Biochemist: Which surface of the enamine deaminase RidA does this 63-residue minibinder cover?

Target sequence: MPLLRKQYPDIAPAGPTYSRSVIAGNMMFISGCTARGTDSQGKSMLEQLDVTLGRLVAVAAAEGAGPGSFAKITCFVTSIADYQLDSDRLEELFATHFQEEYPANSLIEISALAEPGLDVEVEAVVILE

Starting binder: RLVVVISQRKDGKWAVLMFLTETDENGKSTQKQKTVIIDKLTEEYIESLRAKGDTTIYINRPN

Backbone model:
Amino acid sequence: MPLLRKQYPDIAPAGPTYSRSVIAGNMMFISGCTARGTDSQGKSMLEQLDVTLGRLVAVAAAEGAGPGSFAKITCFVTSIADYQLDSDRLEELFATHFQEEYPANSLIEISALAEPGLDVEVEAVVILE
Amino acid sequence: RLVVVISQRKDGKWAVLMFLTETDENGKSTQKQKTVIIDKLTEEYIESLRAKGDTTIYINRPN
């Protein structure tokens, strides 16, 4: 089974050591997205999460998959306290991006991300039709 | 340099997610993202997005 490896530079930055997505049959693996290179880099965690989830949804849409096709995400945050600071806003972000069809989700606190000002990174697995 | 993703919400309204990439005089790019909620998706609205120049639109229609 050949793997398809893609970049989506108009949605999220390309990097030299990863594909933005790898497609194996009907499974699409999306490399962790962050707010890198956006106005939200350096802003609050939930502002960064908004951009991050938007990038994931747009990458999936480029392959014909809607928000309800997200099977799994993993959220890496530098502070769980900051992630949970405004629970109403957090619920609103997830409902908006996933259309209330939520993927399986893990929340993990980490010490740092790749660049200054980044506080959240989310990777995803999407099922393609 | 506009990428737009349009999805229908469960309440019947539409989420319009827009990515605008701006490049400065030095070739440095910054991306802005915005989501708007609209009541109805019309062909006039879609054409207004295309009129903004170099635009790519993905539409996730419900079955």

Structural biologist: The binder lays its strands across a helical face rich in alanine, glycine and valine, and reaches the loops around it, several of them acidic. Every structure and outcome here is a prediction, and none has been checked by experiment.

Biochemist: What does R to K at position 9 of the binder do?

Structural biologist: R9, on the first strand, rests against target Q99. The substitution is predicted to be neutral. Lysine keeps that contact, plausibly because it is also long and positive. The start remains the running best.

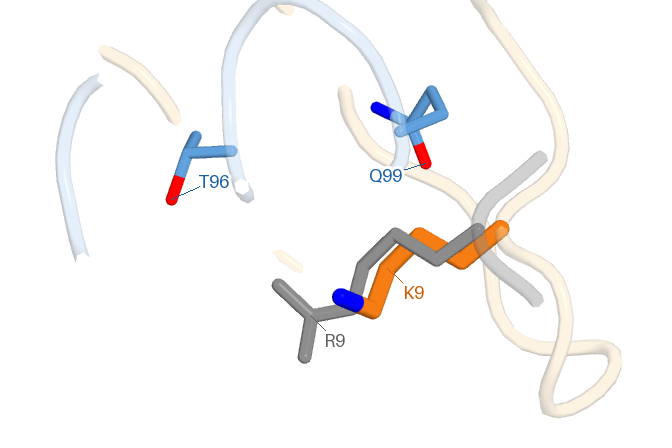
R to K at position 9 near target T96 and Q99, with the old side chain gray, the new one orange and target residues blue. In every panel, a dashed line is a polar contact in that particular model; the text counts only contacts that most of the models share.

Biochemist: And N to F at position 60, together with P to R at position 62?

Structural biologist: N60, on the fourth strand, touches target G66, while loop residue P62 has no steady partner. This mutant is a better predicted binder and becomes the running best. F60 spreads over target A61, G64, A65 and G66, and R62 forms a salt bridge with target E101. Contacts shift elsewhere too, with binder L17 reaching target V57. Covering small residues and pairing charges could both help, but this mutant cannot separate their effects.

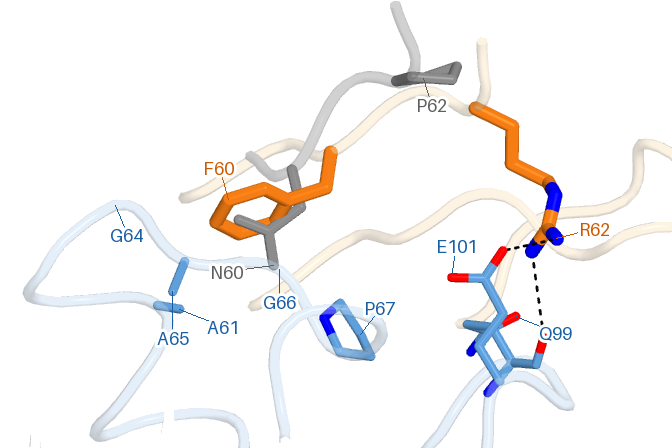
N to F at position 60 and P to R at position 62, with target A61, G64, A65, G66 and E101.

Biochemist: How about T to H at position 35?

Structural biologist: T35, on the third strand, only grazes target D50, T96 and H97. Predicted affinity decreases, so threonine stays. Histidine does settle against target T96 and H97, and the contacts don't clearly explain the decline.

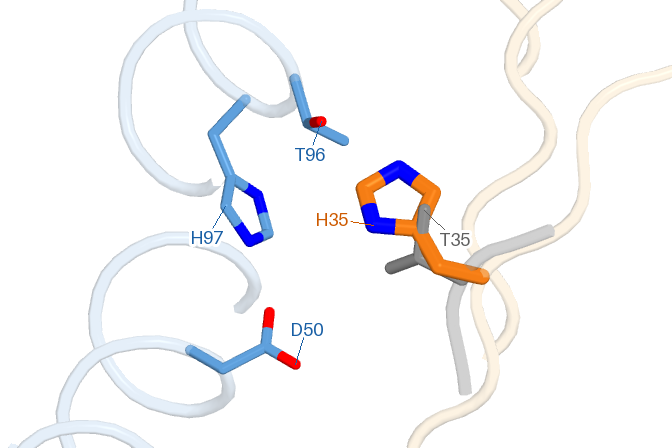
T to H at position 35, beside target D50, T96 and H97.

Biochemist: What happens with A to Q at position 15?

Structural biologist: A15, on the second strand, is just within reach of target T96 and Q99. Predicted binding is about the same, and the substitution is not kept. Glutamine leans on target T96, a contact that apparently adds little.

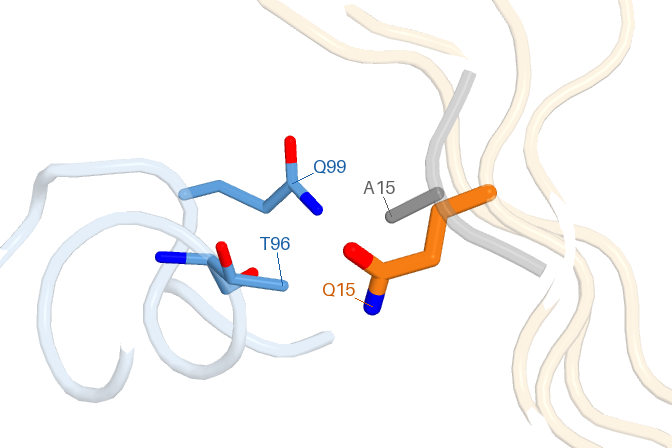
A to Q at position 15, with target T96 and Q99.

Biochemist: And A to T at position 15?

Structural biologist: Replacing that same alanine, with its marginal contacts, is predicted to boost binding, and this mutant becomes the running best. Threonine hydrogen-bonds to target Q99. Its short side chain probably holds a polar group at a suitable distance, which the longer glutamine does not.

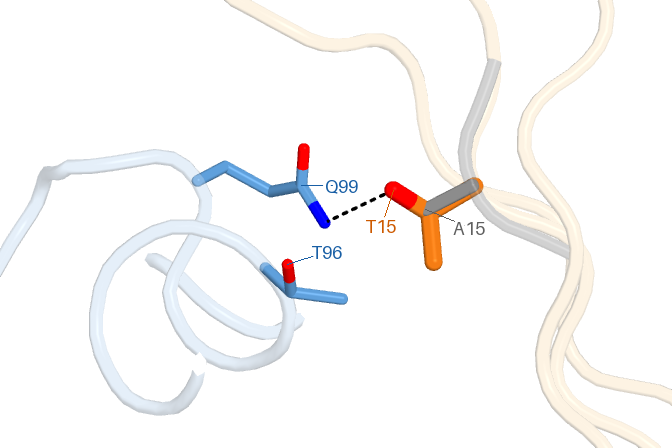
A to T at position 15, with target T96 and Q99.

Biochemist: What about F to S at position 60?

Structural biologist: F60 covers target A61 and the loop from G64 to G66. The mutant is less likely to bind, by the model. Serine merely brushes target A65 and G66, and binder L17 loses target V57. These small target residues leave backbone exposed, which a broad ring presumably covers better than serine can.

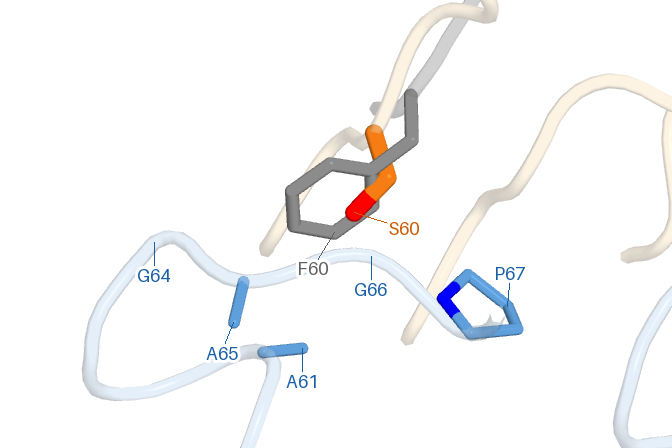
F to S at position 60, near target A61 and G64 through P67.

Biochemist: How does F to L at position 19 fare?

Structural biologist: F19, on the second strand, lies against G54, R55 and A58 of the target helix. Predicted affinity increases, so leucine joins the running best. It retains target R55 and A58, while binder Q33 moves its hydrogen bond from the backbone of target D50 to that of V51, and binder Q31 gains bonds to the backbone of target I11 and D39. A smaller hydrophobic side chain may let the neighboring strand sit more comfortably.

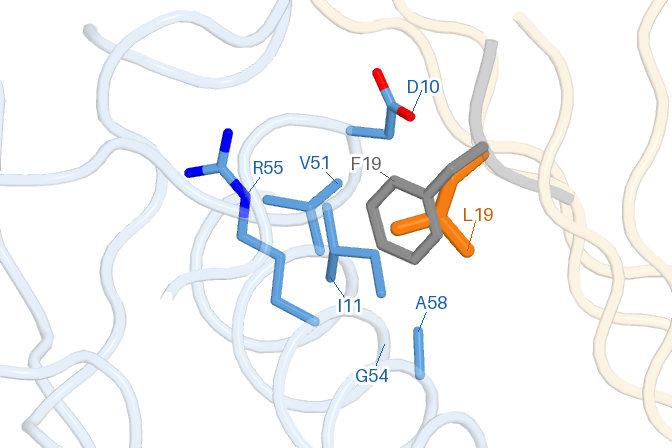
F to L at position 19, with target I11, V51, G54, R55 and A58.

Biochemist: What of F to Y at position 60?

Structural biologist: The phenylalanine still lies over target A61, G64, A65 and G66. Tyrosine is predicted to be deleterious, so F60 stays. The new ring keeps those contacts and adds hydrogen bonds to the backbone of target A61 and A65. Contacts alone don't account for the result; perhaps the bonds fail to repay the cost of stripping water from the hydroxyl.

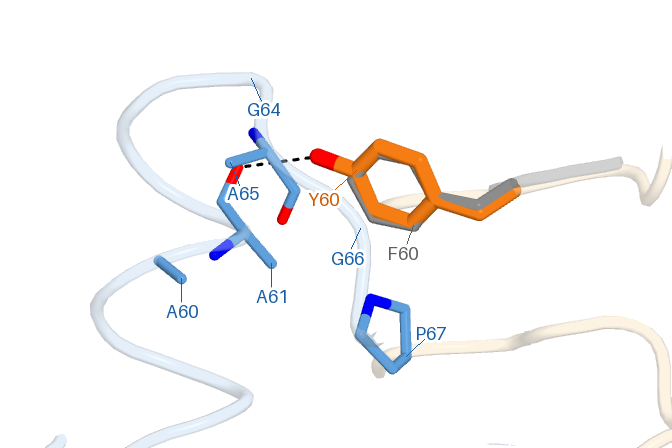
F to Y at position 60, near target A61, G64, A65 and G66.

Biochemist: And Q to R at position 33?

Structural biologist: Q33, on the third strand, touches target V51 and hydrogen-bonds to its backbone. This mutant is a far poorer predicted binder. Arginine still touches V51 but loses the bond, and binder L19 parts from target R55. The missing bond may matter, as may placing a long, positive side chain near that target arginine.

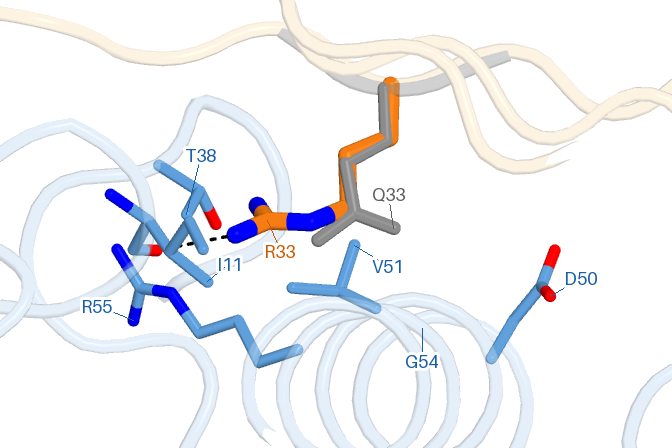
Q to R at position 33, among target D50, V51, G54 and R55.

Biochemist: What comes of R to K at position 1 plus Q to Y at position 33?

Structural biologist: R1, on the first strand, forms a salt bridge with target D10, and Q33 has its bond to target V51. Together the substitutions are predicted to diminish binding, and neither is kept. Lysine preserves the bridge. Tyrosine trades the V51 bond for bonds to target D50 and H97, while binder L19 loses target A58. The larger rearrangement points toward tyrosine, though the pair alone cannot establish that.

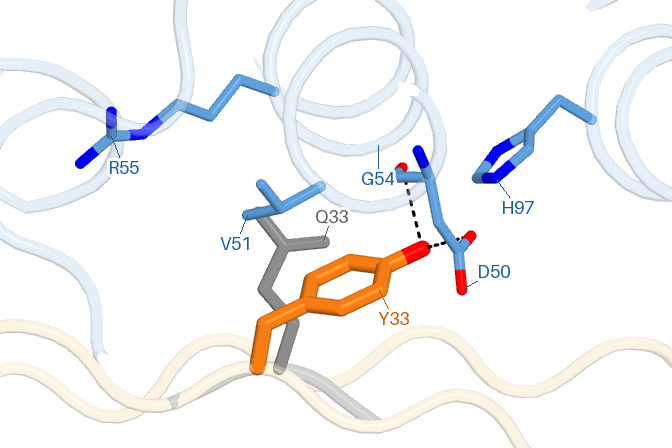
Q to Y at position 33, with target D50, V51, G54 and H97.

Biochemist: How about L to S at position 17?

Structural biologist: L17, on the second strand, sits against target G54 and V57. Predicted affinity decreases sharply. Serine makes no lasting contact, binder L19 loses target A58, and binder Q33 shifts its bonding from target V51 to D50. Leucine probably fills the hollow that glycine leaves on the helix, steadying its neighbors in a way a small polar residue cannot.

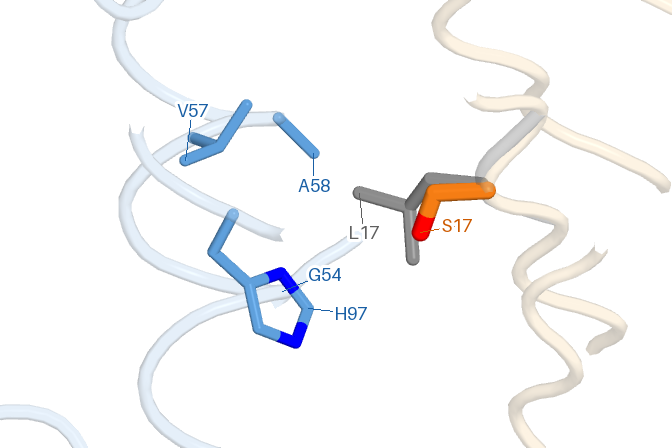
L to S at position 17, facing target G54, V57, A58 and H97.

Biochemist: What does R to E at position 1 do?

Structural biologist: R1 pairs with the negative charge of target D10. The reversal leaves predicted binding essentially unchanged, and the running best stands. Glutamate still touches D10, now with like charges close together. The salt bridge seems to contribute little, perhaps because water screens charges at the chain's end.

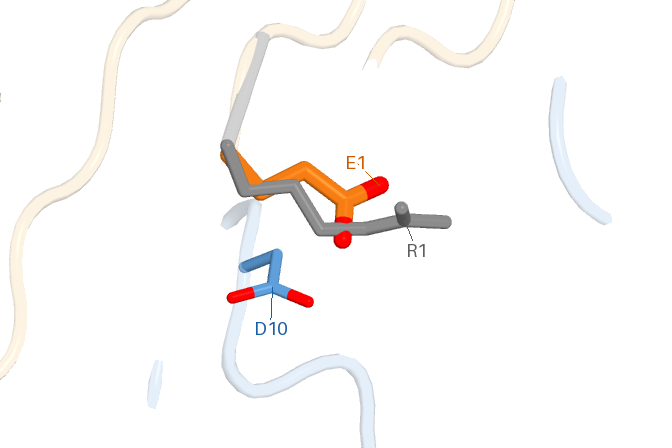
R to E at position 1, next to target D10.

Biochemist: And Q to N at position 8?

Structural biologist: Q8, on the first strand, hardly reaches target Q99. By the model, the mutant is about as likely to bind, so Q8 stays. Asparagine is similarly peripheral, and shortening the amide probably disturbs little.

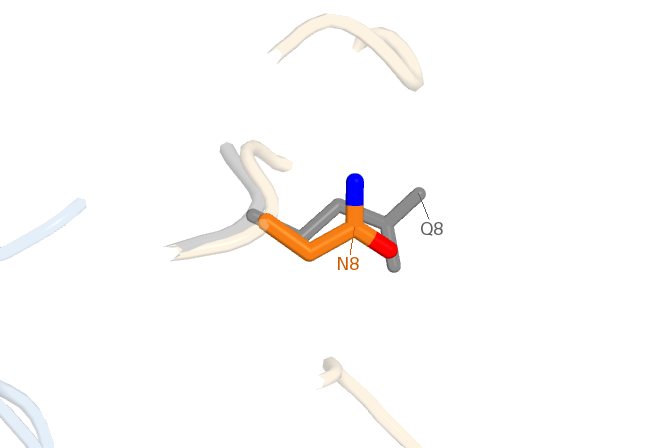
Q to N at position 8, with no target residue near enough to draw.

Biochemist: What about Q to Y at position 33 on its own?

Structural biologist: Here again Q33 starts out bonded to the backbone of target V51. The mutant is a poorer predicted binder, so tyrosine is costly even without the lysine. It bonds to target D50 and H97 and touches V51 and G54, but binder L19 leaves target R55 and A58 for I11. The bulky ring may be displacing that leucine from the helix.

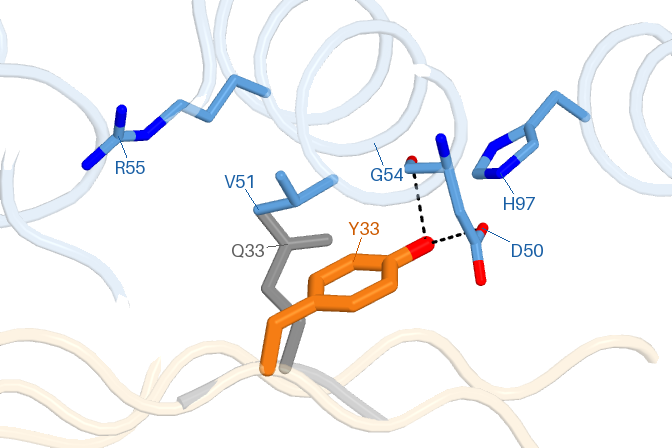
Q to Y at position 33, among target D50, V51, G54, R55 and H97.

Biochemist: How does R to D at position 9 turn out?

Structural biologist: In the running best, R9 only skims target T96 and Q99. Aspartate is predicted to be neutral and is not carried forward. It skims Q99 too, although binder S7 loses its hydrogen bond to that residue. Taken with the lysine result, this suggests charge matters little here.

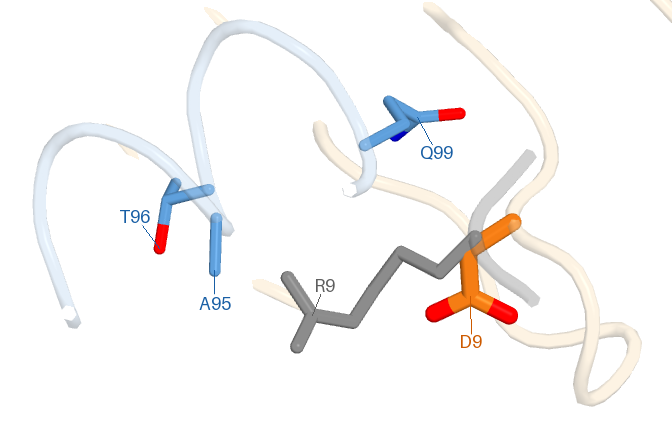
R to D at position 9, near target A95, T96 and Q99.

Biochemist: And Q to E at position 31?

Structural biologist: Q31, on the third strand, pairs backbone to backbone with target G37 and D39, touches T38, and hydrogen-bonds to target R55 and the backbone of I11. Predicted affinity holds about level, so glutamine stays. Glutamate keeps the backbone pairing and forms a salt bridge with R55, but loses the I11 bond. Gain and loss may roughly cancel.

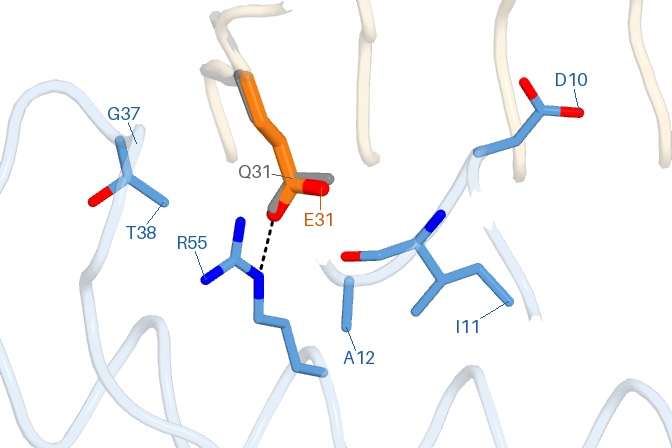
Q to E at position 31, with target I11, G37, T38 and R55.

Biochemist: Which design is best overall?

Structural biologist: The one combining A to T at position 15, F to L at position 19, N to F at position 60 and P to R at position 62. It is a far better predicted binder than the start, and its interface is modelled with confidence.

Its sequence: RLVVVISQRKDGKWTVLMLLTETDENGKSTQKQKTVIIDKLTEEYIESLRAKGDTTIYIFRRN

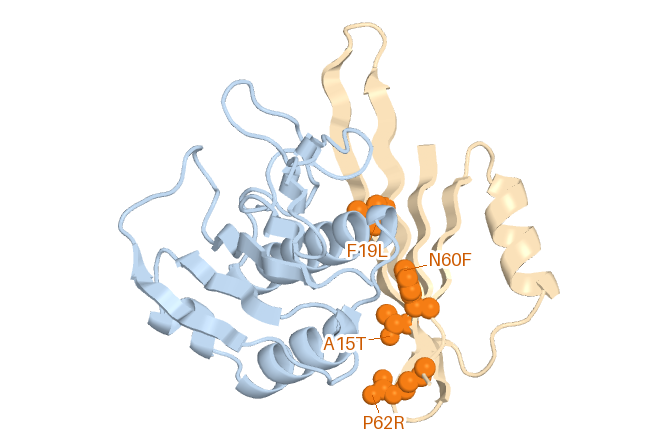
The whole final complex, with the target pale blue, the binder pale orange and side chains that differ from the start as orange spheres.

Biochemist: So what does this target want from a binder?

Structural biologist: The predictions favor hydrophobic side chains of fitting size along the helix: L17 against target G54 and V57, and leucine over phenylalanine at position 19, against target R55 and A58. At position 60 they favor phenylalanine over serine or tyrosine for covering the small residues where the helix ends. Binder V5 and Y58 also rest on this helix, though no mutant tests them.

Among polar contacts, they favor Q33 bonded to the backbone of target V51 and T15 bonded to target Q99. Position 31 pairs with a target loop as either glutamine or glutamate. R62 meets target E101, but its own contribution is never isolated, while positions 1, 8 and 9 tolerate the substitutions tried.

They disfavor serine at 17 or 60, arginine or tyrosine at 33, and histidine at 35. Added hydrogen bonds are no guarantee of better predicted binding, particularly when they come at the expense of the packing on the helix.